The binder covered a long helical face near the N-terminus of its target, a Rho termination factor N-terminal domain-containing protein from Agromyces. Two target helices, joined by a short loop, presented a strip of alanine, valine and leucine edged by charged residues. The binder was a 63-residue minibinder, also of two helices. All structures and binding outcomes here were computed, not measured.

Target sequence: MAPKKVEKAAKKAISKARDAVDEATKAVRKLDRASKRRVKKLDAEVVALTKLTAKSAKRVDRASRKLQKAAAVAVSAAALAQESEDFTEARLSQTTTLPDPQVDLVEVVEVIDVVEVVDASAAPAQSEPNFRELRDEAKQRAVPGYSRMNKAALLDALGRS

Starting binder, the initial running best: SELLREIARLLEYIRNTLEDAAKIVAEIARETGSKRDRKAAESLRKSAKKAGDAKKEVEEVLS

Predicted complex (target, then binder):
């Protein structure tokens, strides 16, 4: 329950951040031409905010899907364990040899903590090139079919793994 | 939750950046008399407020 509330709040907050940055992007692009020259740095900053917000949104979406899958698996495992417990409860299920679901739960928490990668990406140019940068590099190198490749395929084709 | 704290930090960064941008554009609009630039500064200020309001909502969930 609490993870679902956190997930919902995170998605809502990211959506509002994206909307705010999109509106700011439009405002900067509508500036008079002379003013654009003076504020070119601001345009780059707003574009960077757009990229950071999109990256955070993707992390929230991945964490949400992993939590959803883990919850569904846990419910199914609990249902099966309940059925098995009726037959073996007195003899086998009391051994507490089933901490593996708790270990998986720790891994889910670790995935949520992976959101802390935001700190490691304080220097985003070093940590992970985005999809657009990878595609532009593949185009420069004349990689066949680069326009239809996903991020993982582009990384492999460029030898970046 | 750590996820919400990271999002709150992002929202604060966005708000501060957009507020600074709004101040710079407002100064330019005052110097040039440009109505378009003044509207752009207002839009940036409004966007910064939205980010700040979203941060408050996240902080309420955290509390």
């Amino acid at each position: 329950m609490a993870p679902k509330k956190v997930e919902k709040a995170a998605k809502k907050a990211i959506s509002k951040a994206r909307d705010a940055v999109d509106e700011a992007t439009k405002a900067v692009r509508k500036l008079d031409r002379a003013s654009k020259r003076r504020v070119k740095k601001l345009d780059a900053e707003v574009v960077a905010l757009t990229k950071l917000t999109a990256k955070s949104a993707k992390r929230v979406d991945r964490a949400s899907r992993k939590l959803q899958k883990a919850a569904a698996v846990a419910v199914s495992a609990a249902a099966l364990a309940q059925e098995s417990e009726d037959f073996t409860e007195a003899r086998l299920s009391q051994t507490t040899t089933l901490p593996d679901p708790q270990v998986d739960l720790v891994e889910v928490v670790e995935v949520i903590d992976v959101v802390e990668v935001v700190d490691a990406s304080a220097a985003p140019a070093q940590s992970e090139p985005n999809f657009r940068e990878l595609r532009d590099e593949a185009k420069q190198r004349a990689v066949p079919g680069y326009s239809r490749m996903n991020k993982a395929a582009l990384l492999d084709a460029l030898g970046r793994s | 939750s750590e996820l919400l704290r990271e999002i709150a930090r992002l929202l604060e960064y966005i708000r501060n950046t957009l507020e600074d941008a709004a101040k710079i554009v407002a100064e330019i609009a005052r110097e040039t008399g440009s109505k378009r630039d003044r509207k752009a500064a207002e839009s940036l200020r409004k966007s910064a407020k939205k980010a700040g309001d979203a941060k408050k909502e996240v902080e309420e969930v955290l509390s």

Each variant was made by changing the running best at that point.

The pair p.Leu18Phe and p.Leu44Phe probably made little difference to binding. Both binder leucines had rested against target Ala24. Phe18 added target Val21 and Phe44 added Val28 and Leu42, but binder Ile14 lost target Val21 and binder Asp37 lost target Leu31. The larger rings brought no clear net gain and were not kept.

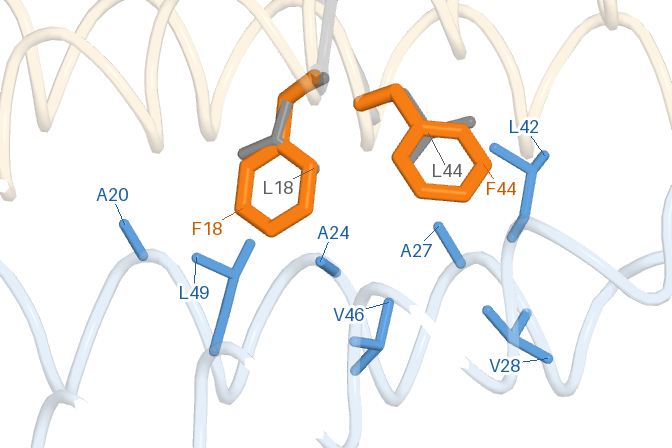
The changes p.Leu18Phe and p.Leu44Phe near target Ala24, Val28, Leu42 and Leu49, with old side chains gray, new ones orange and target residues blue. These views use one predicted model apiece and draw its polar contacts as dashes; the discussion ignores those that don't recur across predictions.

Judged against the running best, p.Leu18Phe alone conferred diminished predicted binding. Leucine had fitted against target Ala24 and Leu49, whereas the variant could not be placed reliably. The ring may have been awkward here, with Phe44 offsetting its cost in the previous variant. Leu18 stayed.

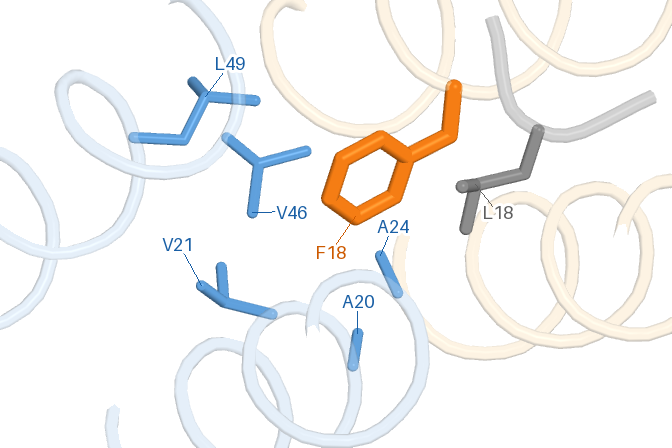
The change p.Leu18Phe near target Val21, Ala24 and Leu49.

With p.Leu3Ile, p.Leu4Gln and p.Leu10Thr, the binder was predicted to bind more loosely. Its Leu3 had lain against target Ala10 and Val60, and Leu4 against Val6, Ala9 and Ala10, while Leu10 had only grazed the target. No dependable arrangement emerged. Polar replacements plausibly suited this nonpolar patch poorly, though no single change could be blamed, and all were dropped.

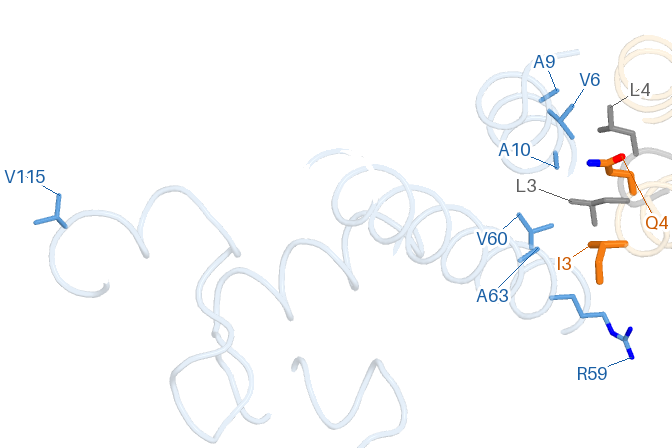
The changes p.Leu3Ile and p.Leu4Gln near target Val6, Ala9, Ala10 and Val60.

Provided p.Glu2Arg and p.Asp37His were present, the binder's hold was expected to loosen. Binder Glu2 had sat near the like-charged target Glu116. Binder Asp37, although close to acidic target Asp32, had hydrogen-bonded to its backbone and to Ser35. The variant's position was uncertain, and losing those bonds may have outweighed any relief of repulsion. It was discarded.

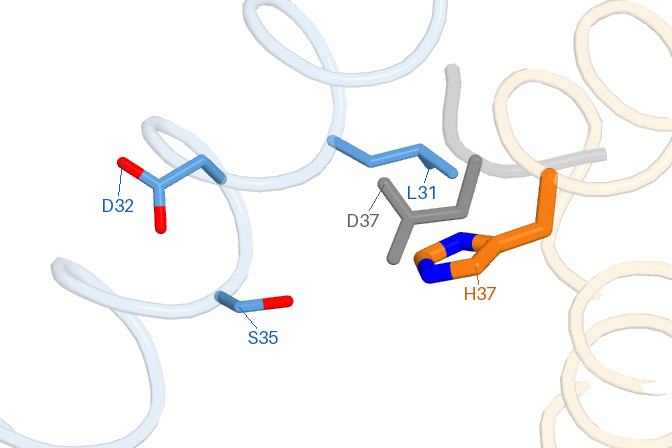
The change p.Asp37His beside target Leu31, Asp32 and Ser35.

Carrying p.Glu2Arg, p.Ala40Ser and p.Ser47Ala, the binder was improved in predicted binding and became the running best. Arg2 made no lasting contact, but the clash of charges with target Glu116 was gone. Ser40 gained a hydrogen bond to the backbone of target Ala27, and Ala47 gave up serine's hydrogen bonds while staying against target Ala20. Credit could not be divided, but the tolerance of Arg2 here suggested that His37 had caused the preceding loss.

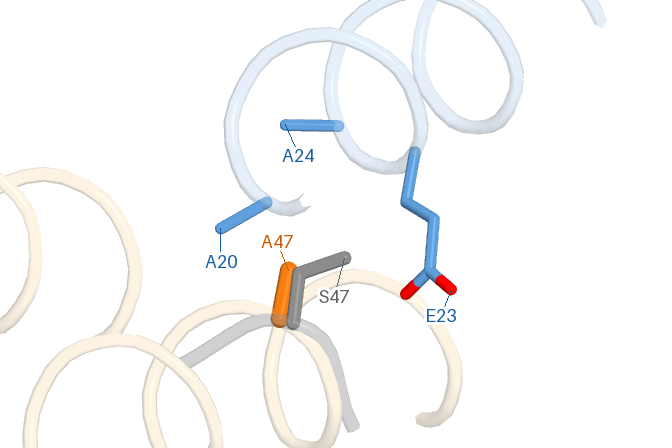
The change p.Ser47Ala near target Ala20, Glu23 and Ala24.

Together, p.Leu3Ala and p.Asp37Tyr probably impaired binding severely. Binder Leu3 had touched target Val60, and Asp37 had gripped the target's loop. The model offered no trustworthy placement. Alanine may have been too short, and tyrosine, like histidine, a poor substitute for a compact hydrogen-bond acceptor. Neither was kept.

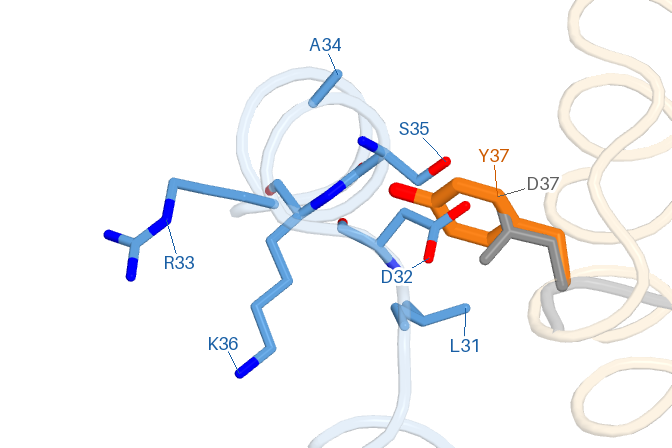
The change p.Asp37Tyr, with the variant laid onto the earlier design's pose, near target Leu31, Asp32 and Ser35.

Against the running best, p.Ile24Met and p.Lys50Met conferred improved predicted binding, and both were carried forward. Met24 settled against target Val39, which isoleucine had only brushed. Met50 traded lysine's salt bridge with target Glu23 for contact with Asp19 and Ala20. Flexible nonpolar chains may have covered the surface better, although their separate contributions were unknown.

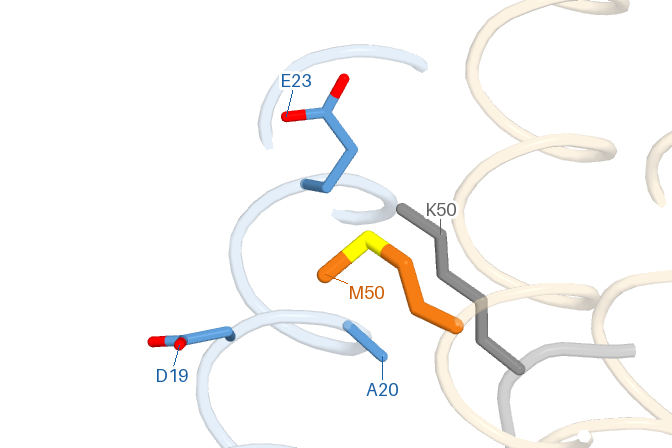
The change p.Lys50Met near target Asp19, Ala20 and Glu23.

With p.Glu31Asp, p.Arg36Asn and p.Ala47Arg, the binder was modelled as binding far more loosely. Its Glu31 and Arg36 had formed salt bridges with target Arg38 and Asp32, respectively, and Ala47 had sat close against Ala20 and Glu23. No convincing complex resulted. Shortening one bridging residue, neutralizing another and crowding a small site could each have contributed. The set was dropped.

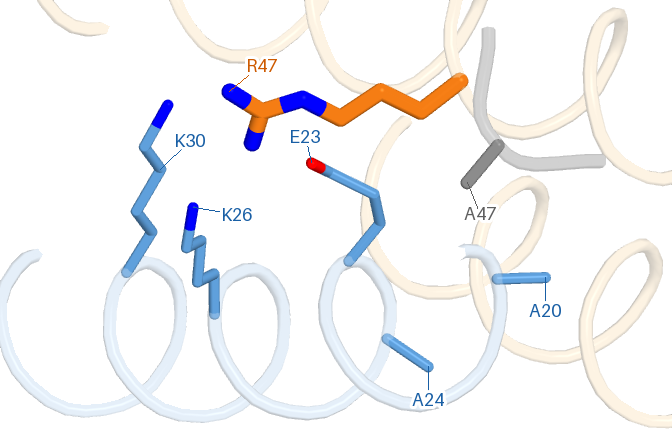
The change p.Ala47Arg near target Ala20, Glu23 and Ala24.

Once p.Ile7Pro was present, the binder's hold was expected to tighten, and this became the running best. Isoleucine had touched target Ala10 and Ile14; proline touched Ile14 and Val60. Nearby, binder Leu3 gained target Val6, Glu7 and Ala63. Proline usually disrupts helices, but this close to the start of one it may have let the end settle more snugly.

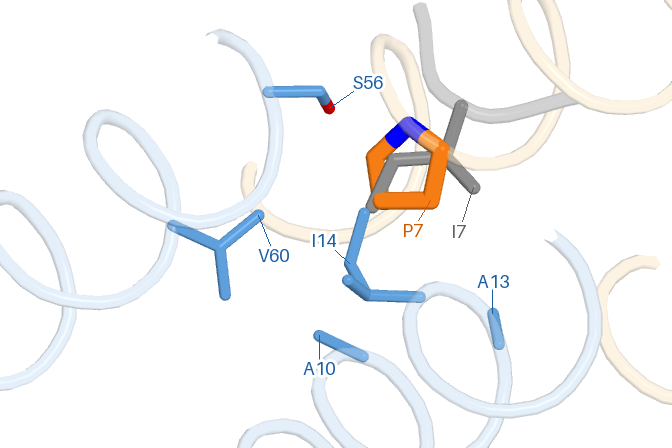
The change p.Ile7Pro near target Ala10, Ile14 and Val60.

Carrying p.Ala21Gly, the binder was improved in computed binding, and the change was kept. Glycine all but lost alanine's contact with target Leu42, yet binder Ile14 regained target Leu49 and binder Thr17 reached target Glu45. Removing a methyl group perhaps let the helices lie closer, despite glycine's usual cost to helix stability.

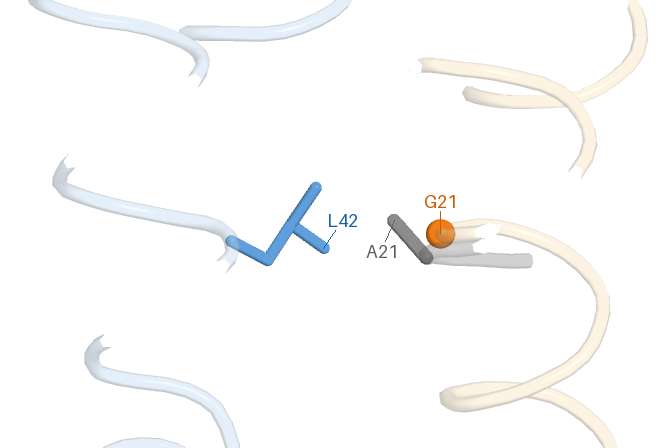
The change p.Ala21Gly beside target Leu42.

The changes p.Glu6Ala and p.Lys46Ala probably impaired binding greatly. Binder Glu6 had hydrogen-bonded to target Ser56 and formed a salt bridge with Arg59, while Lys46 had merely skimmed target Glu23. Neither alanine kept a stable contact, the binder shifted, and its Arg36 lost the bridge to target Asp32. Glu6 seemed the likelier anchor, though it was not tested alone. Both changes were rejected.

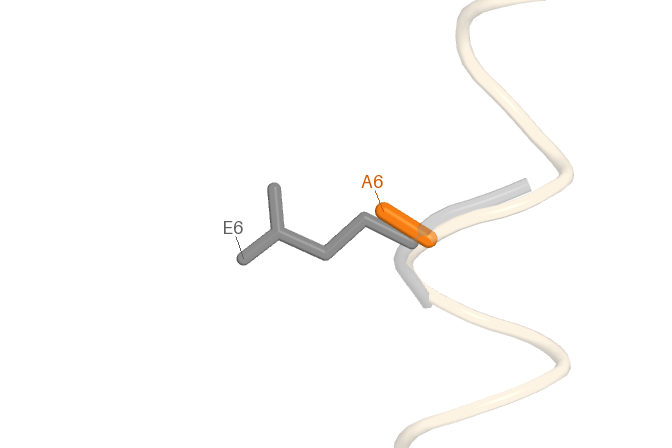
The change p.Glu6Ala, with the old binder laid onto the new pose and no target residue near enough to draw.

Judged against the running best, p.Leu11Arg, p.Tyr13Ile and p.Ser34Ile conferred greatly diminished predicted binding. Binder Leu11 had covered target Ala13 and Ala17, Tyr13 had leaned on Leu49 and Leu52, and Ser34 had hydrogen-bonded to Asp32. The variant could not be positioned with confidence. A charge facing alanines, a lost ring and a lost hydroxyl were all plausible causes, and none was retained.

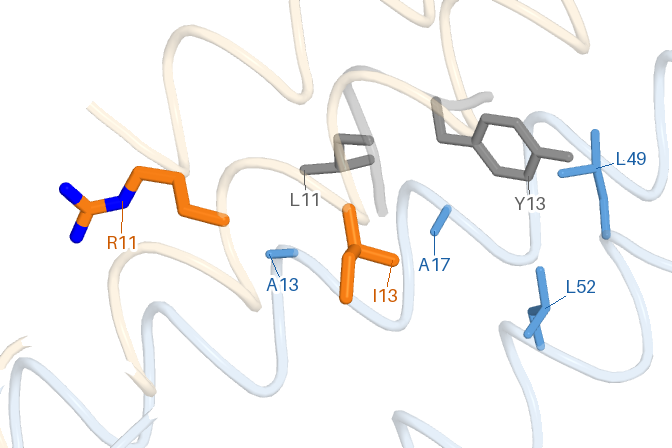
The changes p.Leu11Arg and p.Tyr13Ile, with the variant laid onto the earlier design's pose, near target Ala13, Ala17, Leu49 and Leu52.

With p.Glu31Lys, the binder was predicted to bind more loosely. Glutamate's salt bridge with target Arg38 disappeared, and lysine found no lasting partner. This single change suggested that an acid was useful opposite that arginine, so Glu31 stayed.

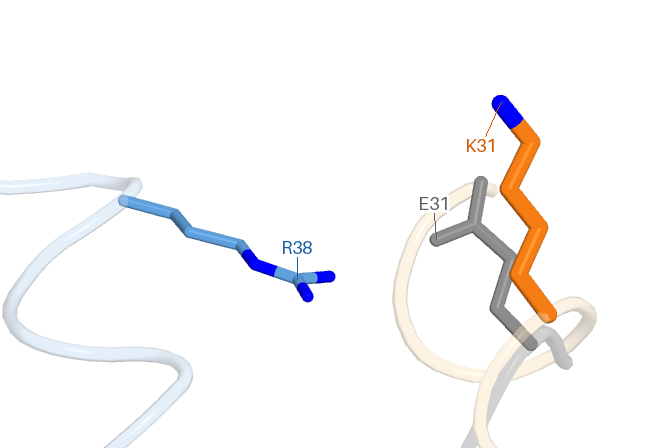
The change p.Glu31Lys beside target Arg38.

Provided p.Leu44Phe and p.Lys46Arg were present, the binder's hold was expected to tighten, giving a new running best. Phe44 again extended leucine's reach from target Ala24 and Ala27 to Val28 and Leu42. Arg46 formed a salt bridge with target Glu23, which lysine had hardly reached, despite lying near positively charged Lys30. Binder Ser43 also gained a hydrogen bond to that lysine. Better filling and charge pairing may both have helped.

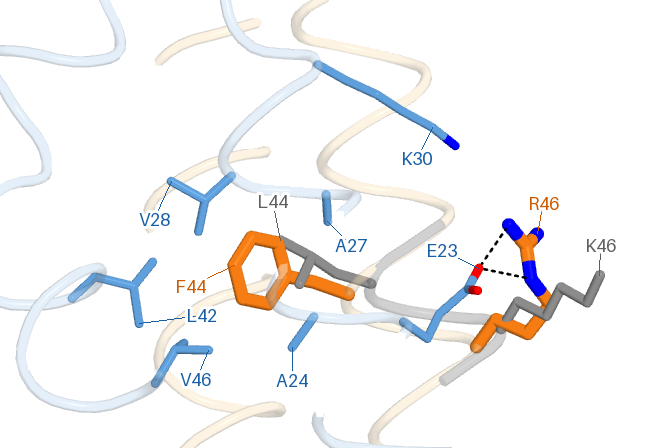
The changes p.Leu44Phe and p.Lys46Arg near target Glu23, Ala27, Val28, Lys30 and Leu42.

Carrying p.Ala26Gly and p.Lys35Pro, the binder was essentially unchanged in predicted binding. Neither binder position engaged the target consistently before or after, which probably explained the tolerance. The running best stood.

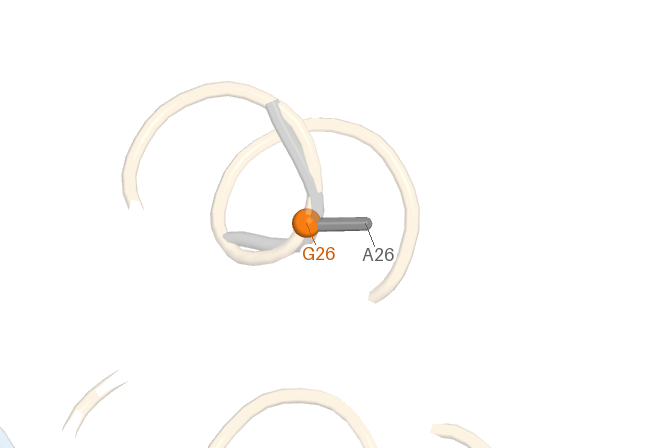
The change p.Ala26Gly, with no target residue near enough to draw.

The change p.Ala54Gly probably made no real difference to binding. Glycine largely gave up alanine's contact with target Lys16, while binder Glu57 gained a salt bridge to that lysine and binder Leu3 lost target Val60. The effects may have cancelled, and Ala54 stayed.

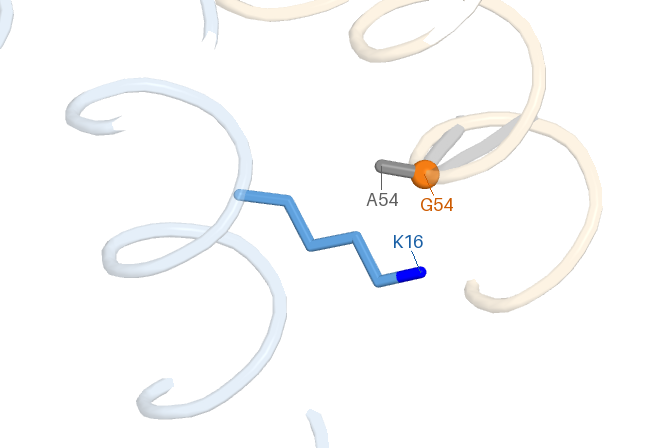
The change p.Ala54Gly beside target Lys16.

Against the running best, p.Leu10Arg conferred sharply diminished predicted binding and was discarded. Leucine had by then nestled among target Ala17, Leu52 and Thr53, whereas arginine kept only Leu52. Binder Leu3 and Leu4 lost contacts too. A long, charged side chain apparently could not fill this mostly nonpolar site between the target's helices.

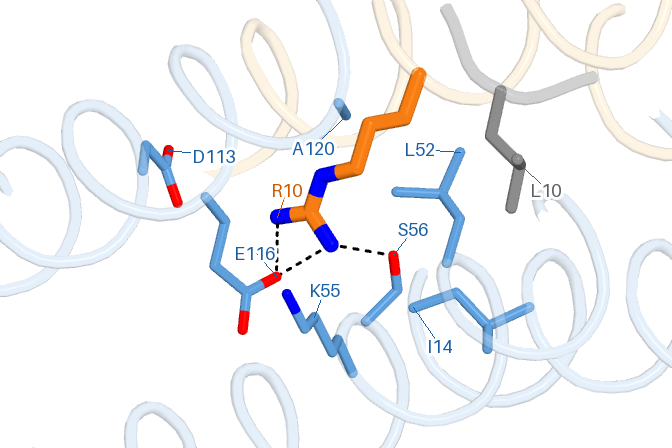
The change p.Leu10Arg near target Ile14, Leu52, Lys55 and Ser56.

With p.Leu11Val, p.Arg36Gln and p.Arg46Asn, the binder was modelled as binding more loosely. Val11 scarcely reached target Ala13 and Ala17. Gln36 kept the hydrogen bond to the backbone of target Lys30 but lost the salt bridge with Asp32, and Asn46 lost the one with Glu23. Any of these losses could have mattered, and the changes were dropped.

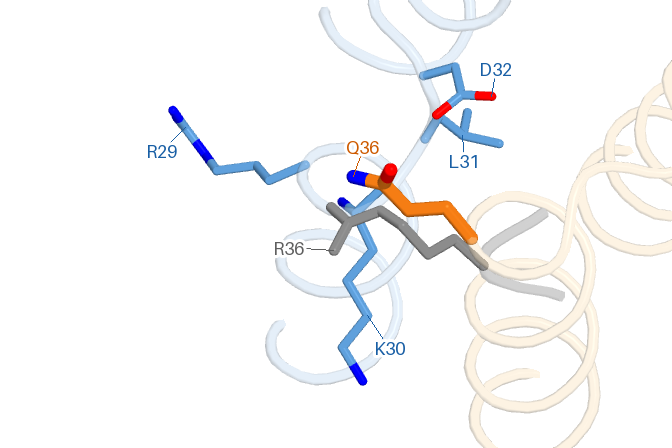
The change p.Arg36Gln near target Lys30, Leu31 and Asp32.

The best design overall carried p.Glu2Arg, p.Ile7Pro, p.Ala21Gly, p.Ile24Met, p.Ala40Ser, p.Leu44Phe, p.Lys46Arg, p.Ser47Ala and p.Lys50Met. Its predicted binding was far better than that of the starting binder, and its interface was modelled with confidence.

Final binder: SRLLREPARLLEYIRNTLEDGAKMVAEIARETGSKRDRKSAESFRRAAKMAGDAKKEVEEVLS

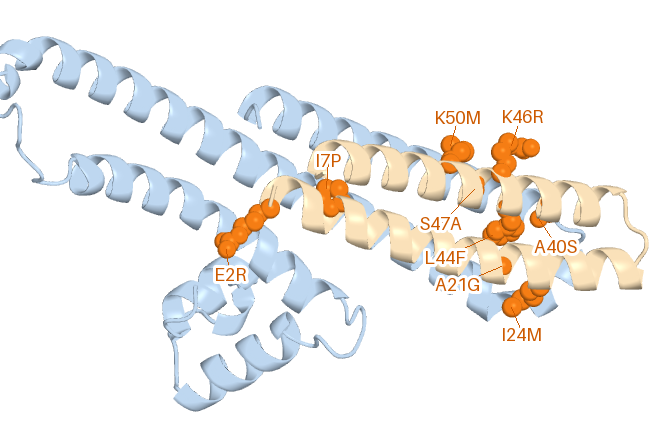
The whole final complex, with the target pale blue, the binder pale orange and side chains that differ from the start as orange spheres.

For this target, the predictions favored a nonpolar stripe along the binder's first helix, made of Leu3, Leu4, Leu10, Leu11, Tyr13, Ile14 and Leu18. The preferred size depended on the site. Single changes supported leucine at binder positions 10 and 18, proline at 7 and glycine at 21. Grouped changes, with less certainty, supported phenylalanine at 44, reaching target Val28 and Leu42, alanine at 47 and methionine at 24 and 50.

Around that core, the predictions favored matched polar partners: binder Glu6 with target Ser56 and Arg59, Glu31 with target Arg38, Arg36 with target Asp32, and Arg46 with target Glu23. Binder Ser34, Asp37 and Ser40 supplied hydrogen bonds in and near the target's loop. Of these pairings, only that of Glu31 was tested by itself.

The predictions argued most directly against arginine at binder position 10, lysine at 31 and phenylalanine at 18. Variants that put polar residues into the nonpolar stripe, rings at position 37 or neutral residues in place of the salt-bridging ones also fared poorly, though always with several changes at once.